An isoleucine on a target loop, with binder residues gathered around both its side chain and its backbone, was the landmark of this site. The target was a minor capsid protein from Bacillales, or possibly one domain of it, and the binder was a nanobody. Nothing here was measured experimentally: both the structures and the effects on binding were computed.

The target sequence was: MLIRPIPRNLLIHEAAYEQFEENGRYGESYLPAVTLKSIRINFEKSFKRAGDTESKSVKALLFFDQKNSSSSGIFEFKEKSKVTFQGVTMQVQRVNPLYSDTLHHYEVELI

The starting nanobody was: QWQLVESGGGLVQAGGSLRLSCTASGRTLSKYYMGWYRQTAGNEREWVAYITRTGQTNYADSVKGRFTISRDNAKNTVYLQMNSLKPEDTAVYYCAAFKAGGYYLDDLSGVASWGQGTPVTVSS

Modelled complex:
């Protein structure tokens, strides 16, 4: 059975994404912002992932669908990166790639 | 000084498959975001796919579900598996090593090194 992408009518948000980069001995910095397009941001979530023994709570979950979401530039989801949505800046706490036969989407935990 | 070397191009019928390879001697590719571009006569190079240092991938809409970018750091090689090929995939394919993330996909100034290109022809 084919797993369908996240429907486009749920992917109605855009956000700025500033990728965290560790420069080794020269310090840590953020790359120039890219725009994440056709994503979904859901606020104030409690959830339990497969294999976790405890529920967790985050400020928001960001959904990036491998088929239907896009970016203005080259990026990688990384912990400590910044996501700014509607004037609110959040930090990436965890990046969860979710698979069918292939990568289906990312669920990115924001705090 | 340093340059990427592509291989694996050729002539194939529509619906067929090809695997492109890209490597560099004397330079460790694992430290770079890597990608593929393609070019038809009279046009600018078009982004096809990229893979990050940690294996996150992205694809142009025209190739999603048909092409797969991968890397084998032990062999210092990046691959583009091209399945279900169409005549519109006919192009010269170029491997690219990116300076960093944060560059726009059509901003070729973000590319630190290119290969010479490998021609792919898909017949109808």
């Amino acid at each position: 059975m084919l797993i369908r992408p996240i429907p486009r009518n749920l992917l109605i948000h855009e956000a700025a994404y500033e990728q965290f980069e560790e420069n080794g001995r020269y310090g840590e910095s953020y790359l120039p912002a890219v725009t994440l397009k056709s994503i979904r941001i859901n606020f104030e979530k409690s959830f339990k992932r497969a294999g976790d023994t405890e529920s967790k709570s985050v400020k928001a979950l960001l959904f990036f669908d491998q088929k239907n979401s896009s970016s203005s530039g080259i990026f990688e989801f990384k912990e400590k990166s910044k996501v700014t949505f509607q004037g609110v800046t959040m930090q990436v706490q965890r990046v969860n790639p979710l698979y069918s036969d292939t990568l289906h989407h990312y669920e990115v935990e924001l705090i | 000084q340093w340059q990427l070397v592509e291989s694996g191009g050729g002539l194939v019928q529509a619906g067929g498959s090809l695997r492109l390879s890209c490597t560099a001697s004397g330079r460790t590719l694992s430290k770079y975001y890597m990608g593929w571009y393609r070019q038809t006569a009279g046009n600018e190079r078009e982004w096809v796919a990229y893979i990050t240092r940690t294996g996150q991938t992205n694809y142009a809409d025209s190739v999603k579900g048909r092409f797969t970018i991968s890397r084998d750091n032990a062999k210092n090689t990046v691959y583009l598996q091209m399945n279900s090929l169409k005549p519109e995939d006919t192009a010269v394919y170029y491997c690219a090593a990116f300076k960093a993330g944060g560059y726009y996909l059509d901003d070729l100034s973000g590319v630190a090194s290119w290969g010479q290109g490998t021609p792919v022809t898909v017949s109808s």

Numbering ran sequentially along each chain, with no antibody scheme. That isoleucine was Ile74. The binder's Tyr33, Tyr50 and Phe98 rested against it, while Gly102 and Tyr103 in CDR3 hydrogen-bonded to it, backbone to backbone. Nearby, CDR2 met two target glutamates, Glu21 and Glu76. In each round, a script edited the best design so far, which I'll call the template.

We began with R53D in CDR2, and relative to the template, predicted binding deteriorated sharply. The binder's Arg53 had formed a salt bridge with target Glu21, and with aspartate there, no reliable bound arrangement emerged. Reversing the charge presumably turned attraction into repulsion. The starting design remained the template.

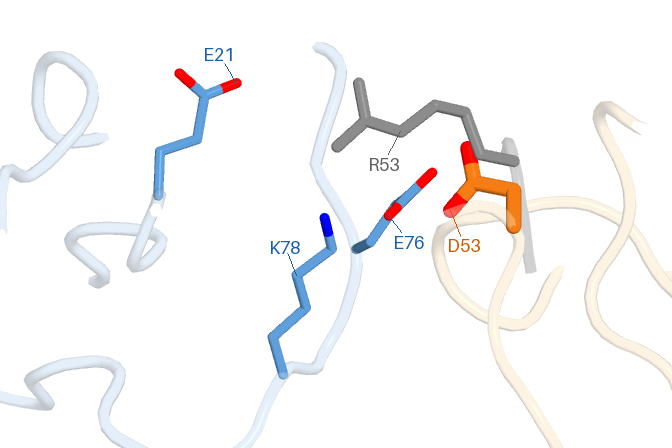
R53D is shown with target Glu21, Glu76 and Lys78, with the old side chain gray, the new one orange and target residues blue. Dashes in these pictures mark polar contacts in a single prediction; the text goes by what most predictions agree on, which may be fewer bonds.

Round two paired N58S in CDR2 with Y103H in CDR3, and this form was predicted to perform about on a par with the template. Binder position 58 lost its faint contact with target Phe64 and Phe75, while His103 kept the bond to target Ile74, which needed only backbone atoms. Neither edit was kept.

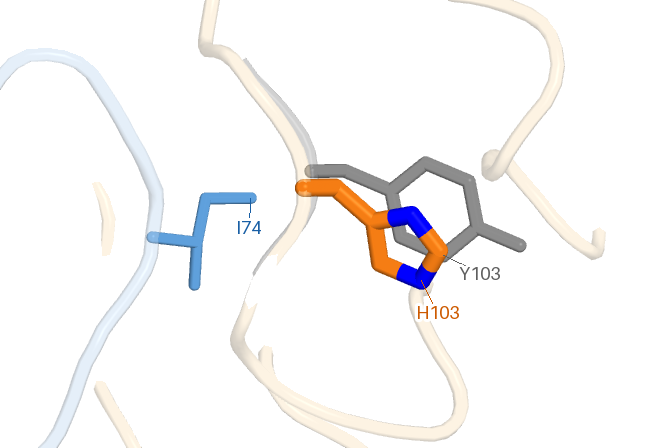
Y103H is shown beside target Ile74.

Next came G102F in CDR3, and its computed binding trailed the template's by a wide margin. The glycine had bonded to the backbone of target Ile74, but the variant could not be placed with confidence. Glycine lets chains approach closely, and there was probably no room for a ring. The edit was dropped.

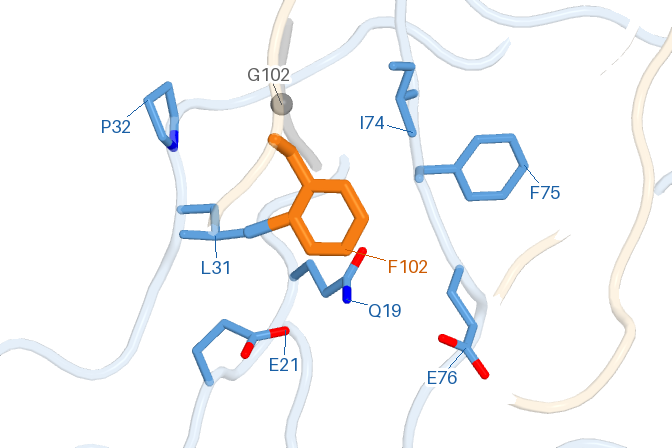
G102F is shown among target residues including Gln19, Leu31 and Ile74.

In round four, Q56L in CDR2 was predicted to leave the binder holding the target less tightly. The glutamine had lain against target Glu76 and Tyr106 and hydrogen-bonded to the backbone of target Phe77. Leucine's side chain cannot make that bond, which may be why no convincing complex appeared. Glutamine stayed.

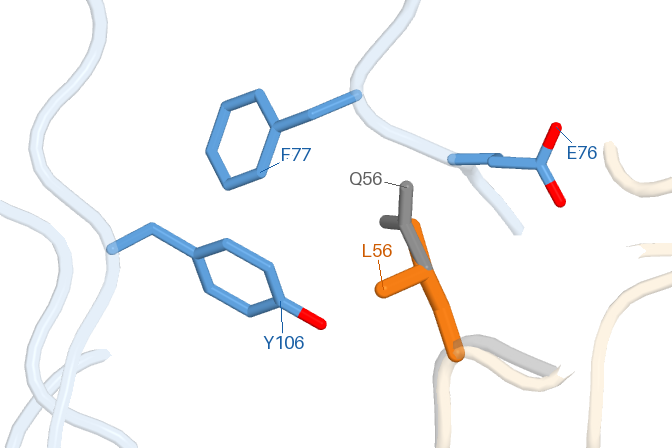
Q56L is laid onto the earlier design's pose, beside target Glu76, Phe77 and Tyr106.

Following Y33I in CDR1, the binder was expected to bind far more weakly. The tyrosine had done two jobs, hydrogen-bonding to target Gln19 and leaning on target Ile74 and Glu76. Isoleucine offered neither the hydroxyl nor the ring's reach, a plausible reason the binder's placement became uncertain. The template was unchanged.

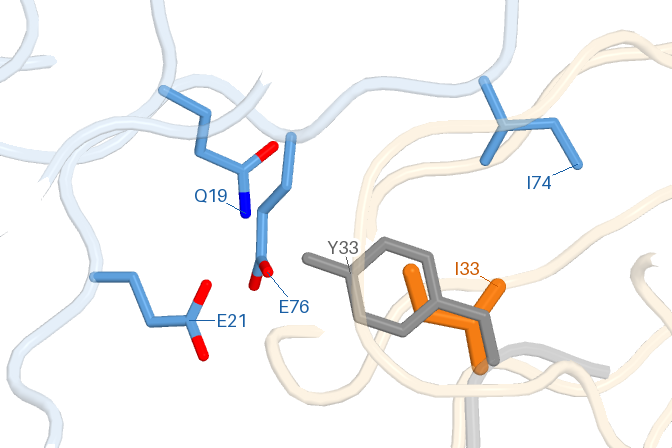
Y33I is shown with target Gln19, Glu21, Ile74 and Glu76.

Round six brought T54S in CDR2, and relative to the template, predicted binding improved. Threonine had pressed against target Glu76 and bonded to it through both backbone and side chain, whereas serine kept just the side-chain hydrogen bond. The hydroxyl seemed sufficient, though the contacts did not explain the gain. Ser54 entered the template.

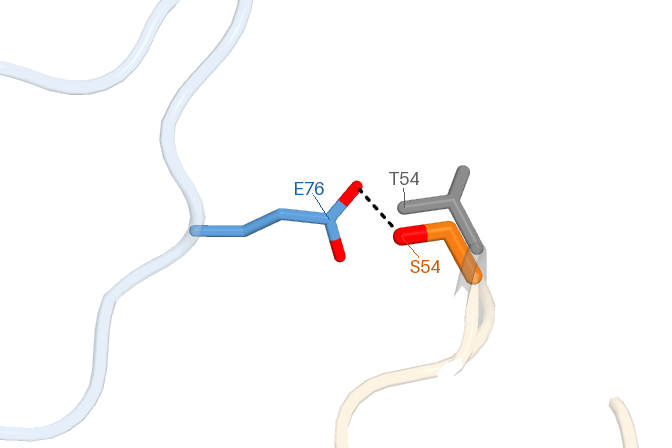
T54S is shown beside target Glu76.

Then came Y103V, Y104S and V111A together in CDR3, and this form performed better than the template in the predictions. The binder's Val103 kept the backbone bond to target Ile74. Its Tyr104 had rested on target Ser72, while the new serine only grazed that residue and Gly73. Binder position 111 made no lasting contact either way. No single edit could take the credit, and all three were carried forward.

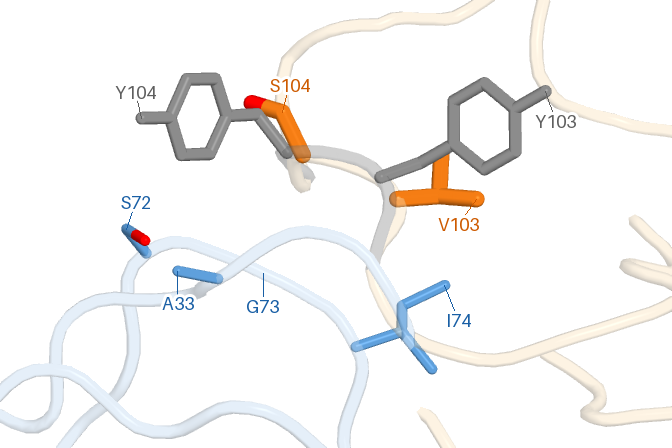
Y103V and Y104S are shown with target Ala33, Ser72, Gly73 and Ile74.

Round eight combined Y33V with A100V in CDR3, and modelled binding fell short of the template's. The binder's Val33 still touched target Ile74 but lost the hydrogen bond to Gln19, while either residue at binder position 100 met target Leu31. A close approach of like charges, binder Arg53 and target Lys78, also disappeared. The missing hydrogen bond was a likely cost, although the pairing left that unproven. Both edits were discarded.

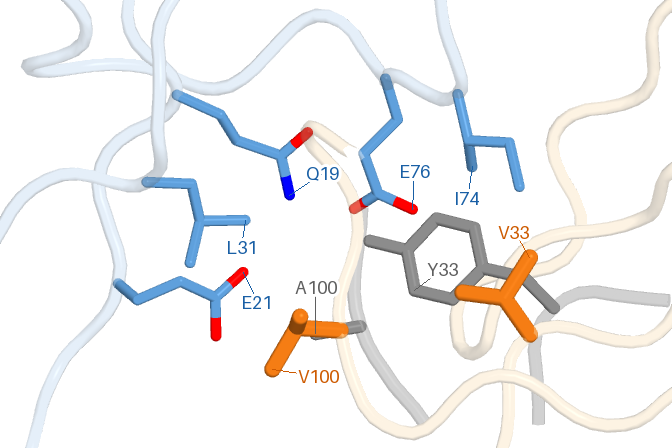
Y33V and A100V are shown with target Gln19, Glu21, Leu31, Ile74 and Glu76.

K31T in CDR1 and K99R in CDR3, made together, were predicted to leave the binder gripping the target more tightly. Neither position had a steady contact with the target before or after, so the interface offered no explanation. Both edits joined the template.

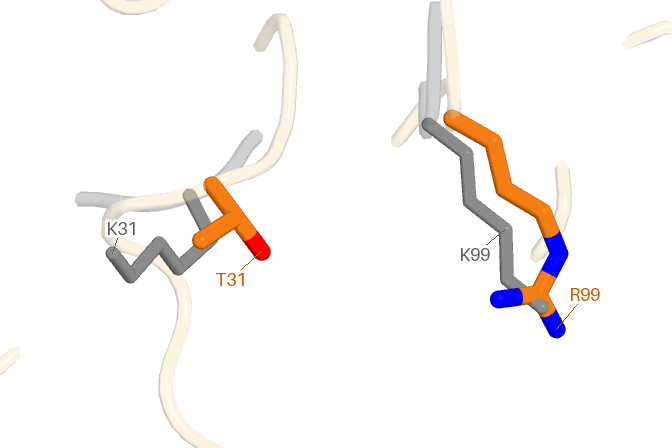
K31T and K99R are shown, with no target residue close enough to draw.

Following R53S and N58P in round ten, the binder was computed to bind much more weakly. Its Arg53 had paired with target Glu21, despite lying near target Lys78, and its Asn58 had brushed target Phe64, Ser71 and Phe75. The variant had no dependable binding position. Serine removed the charge and proline may have strained CDR2, so either could have been responsible. Neither was retained.

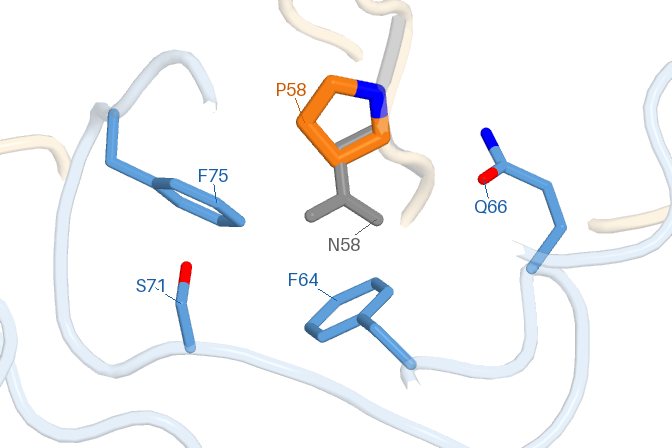
N58P is laid onto the earlier design's pose, near target Phe64, Gln66, Ser71 and Phe75.

The next edit was S104V, and relative to the template, predicted binding declined. Like serine, valine only skimmed target Ser72 and Gly73, but elsewhere the binder's Gln56 lost its contact with target Tyr106. The branched side chain may have shifted how the binder sat. Serine was kept.

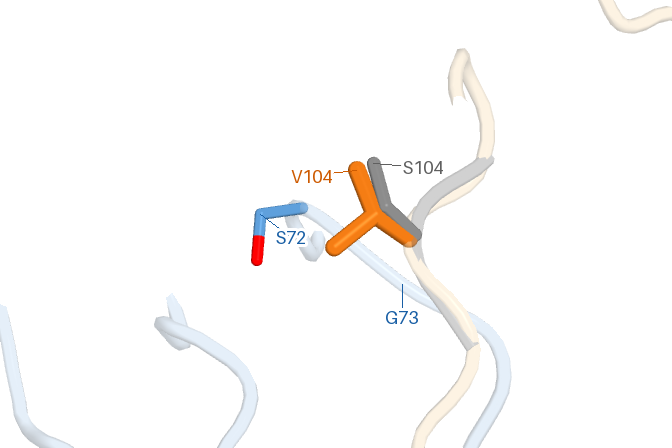
S104V is shown beside target Ser72 and Gly73.

In round twelve, the T57Y form was predicted to perform better against the target than the template. This CDR2 position kept its backbone hydrogen bond to target Gln66, and the tyrosine now reached target Leu103. The binder's neighbouring Gln56 also gained packing against target Phe77. Covering a leucine with an aromatic ring plausibly buried more nonpolar surface. Tyr57 became part of the template.

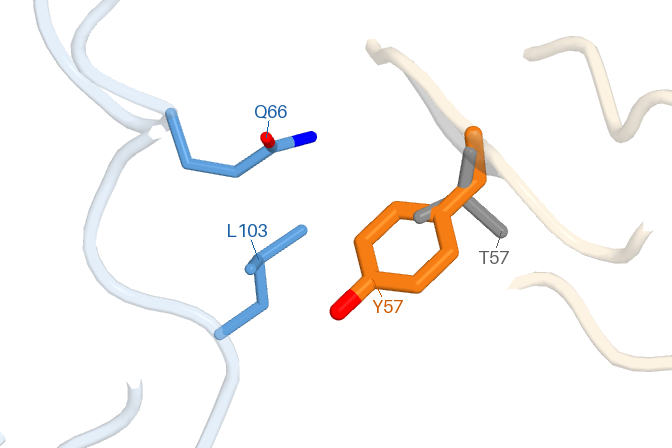
T57Y is shown with target Gln66 and Leu103.

Y33S, S54D and G101Y then changed all three CDRs at once, and computed binding lagged far behind the template's. The binder's Tyr33 had engaged target Gln19, Ile74 and Glu76, its Ser54 had bonded to Glu76, and its Gly101 had lightly touched target Gln19, Leu31 and Ile74. No trustworthy complex emerged. A lost ring, an acid facing an acid and crowding at a former glycine were all possible causes. The template stood.

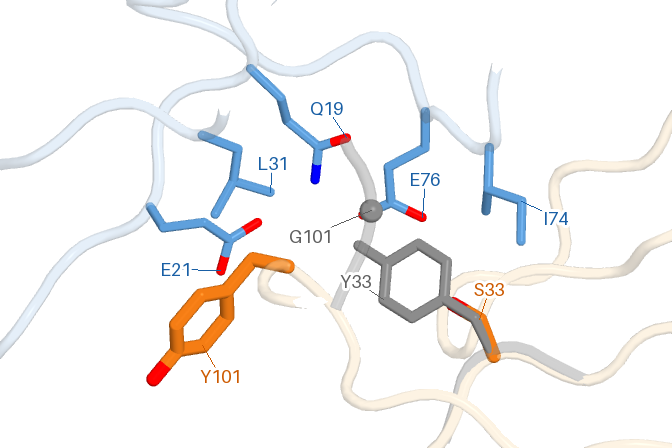
G101Y and Y33S are laid onto the earlier design's pose, with target Gln19, Glu21, Leu31, Ile74 and Glu76.

In round fourteen, Y57T, V103T and S104G were expected to leave the binder less tightly bound. Its Thr57 kept the backbone bond to target Gln66 but gave up target Leu103. In CDR3, Thr103 still bonded to target Ile74, and Gly104 still grazed target Ser72 and Gly73. The lost packing fitted what T57Y had shown, though the other edits could have contributed. None was adopted.

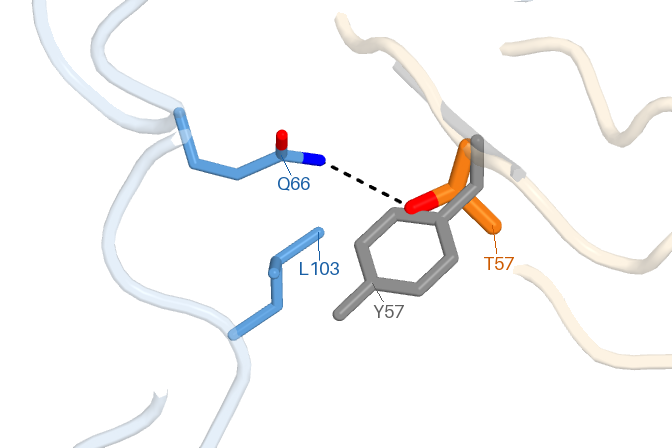
Y57T is shown with target Gln66 and Leu103.

Following Y57T and V103T alone, the binder was predicted to bind far more weakly than the template. Both backbone bonds survived, but the contact with target Leu103 went again, and the binder's Gln56 no longer nestled against target Phe77. Comparison with the previous round suggested that glycine at binder position 104 had softened the loss in this setting. These edits were set aside too.

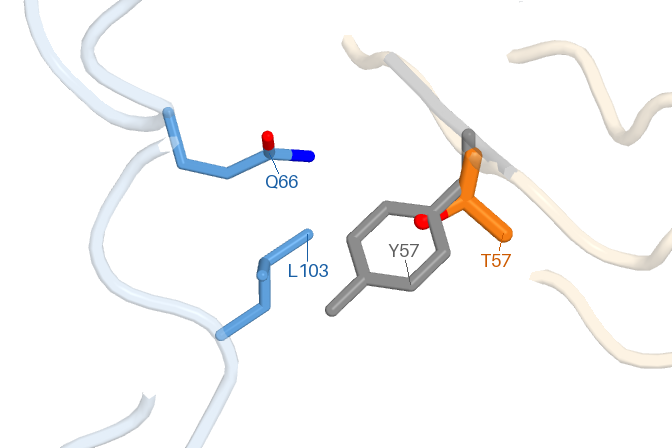
Y57T is shown in this variant beside target Gln66 and Leu103.

Round seventeen combined R53Y, Y57S and G102F, and modelled binding fell far below the template's. The replaced binder residues had supplied the salt bridge to target Glu21, the contacts with target Gln66 and Leu103, and a backbone bond to target Ile74. The variant could not be positioned reliably. G102F had been very damaging alone, but each edit's share here was unknown. The template stayed as it was.

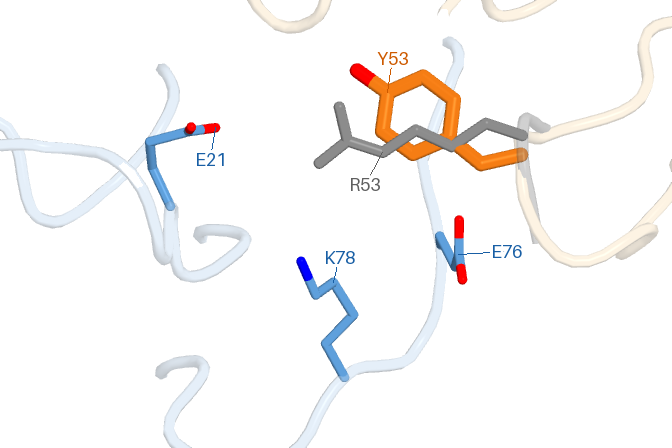
R53Y is shown with target Glu21, Glu76 and Lys78.

Then came V103A, and relative to the template, predicted binding deteriorated. Alanine kept the same backbone hydrogen bond to target Ile74, so the contacts did not account for the difference. Valine favors an extended backbone and may have helped hold this stretch of CDR3 in shape. The edit was not kept.

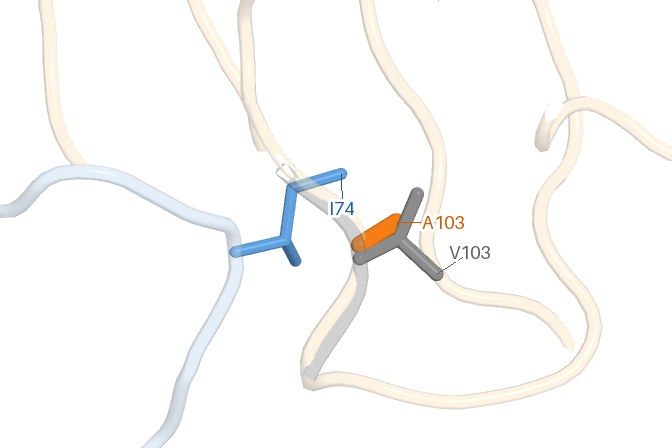
V103A is shown beside target Ile74.

The best design overall was therefore the one from round twelve, carrying K31T, T54S, T57Y, K99R, Y103V, Y104S and V111A. It was predicted to bind far better than the starting nanobody, and its interface was modelled with confidence.

Its sequence was: QWQLVESGGGLVQAGGSLRLSCTASGRTLSTYYMGWYRQTAGNEREWVAYITRSGQYNYADSVKGRFTISRDNAKNTVYLQMNSLKPEDTAVYYCAAFRAGGVSLDDLSGAASWGQGTPVTVSS

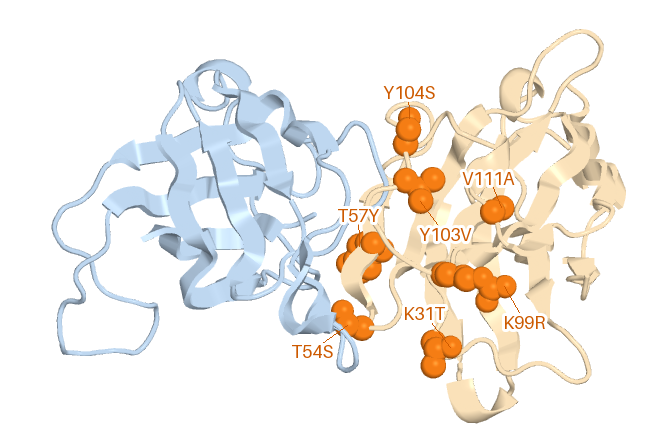
The whole final complex is shown with the target pale blue, the binder pale orange and the side chains that differ from the start as orange spheres.

So what did this target want from a binder? The predictions favored a nonpolar cradle for target Ile74, built from the binder's Tyr33, Tyr50, Phe98 and Leu105, with Tyr33 also hydrogen-bonding to target Gln19. Of those four, only position 33 was varied. Alongside the cradle, binder positions 102, 103 and 105 paired their backbones with the target loop, and the favored stretch had glycine at 102, valine at 103 and a small serine at 104.

In CDR2, the predictions favored a positive arginine at 53 for target Glu21, a small hydroxyl side chain at 54 joining Thr52 at target Glu76, a hydrogen-bonding glutamine at 56 for the backbone of target Phe77, and an aromatic tyrosine at 57 for target Leu103. The binder's framework Lys64, never edited, added bonds to the backbone of target Lys67 and Ser69.

The binder changes to avoid, by these same predictions, were shrinking Tyr33, taking the positive charge from Arg53, making Gln56 nonpolar, giving up the ring of Tyr57, adding bulk at Gly102, trimming Val103 to alanine and putting valine at 104.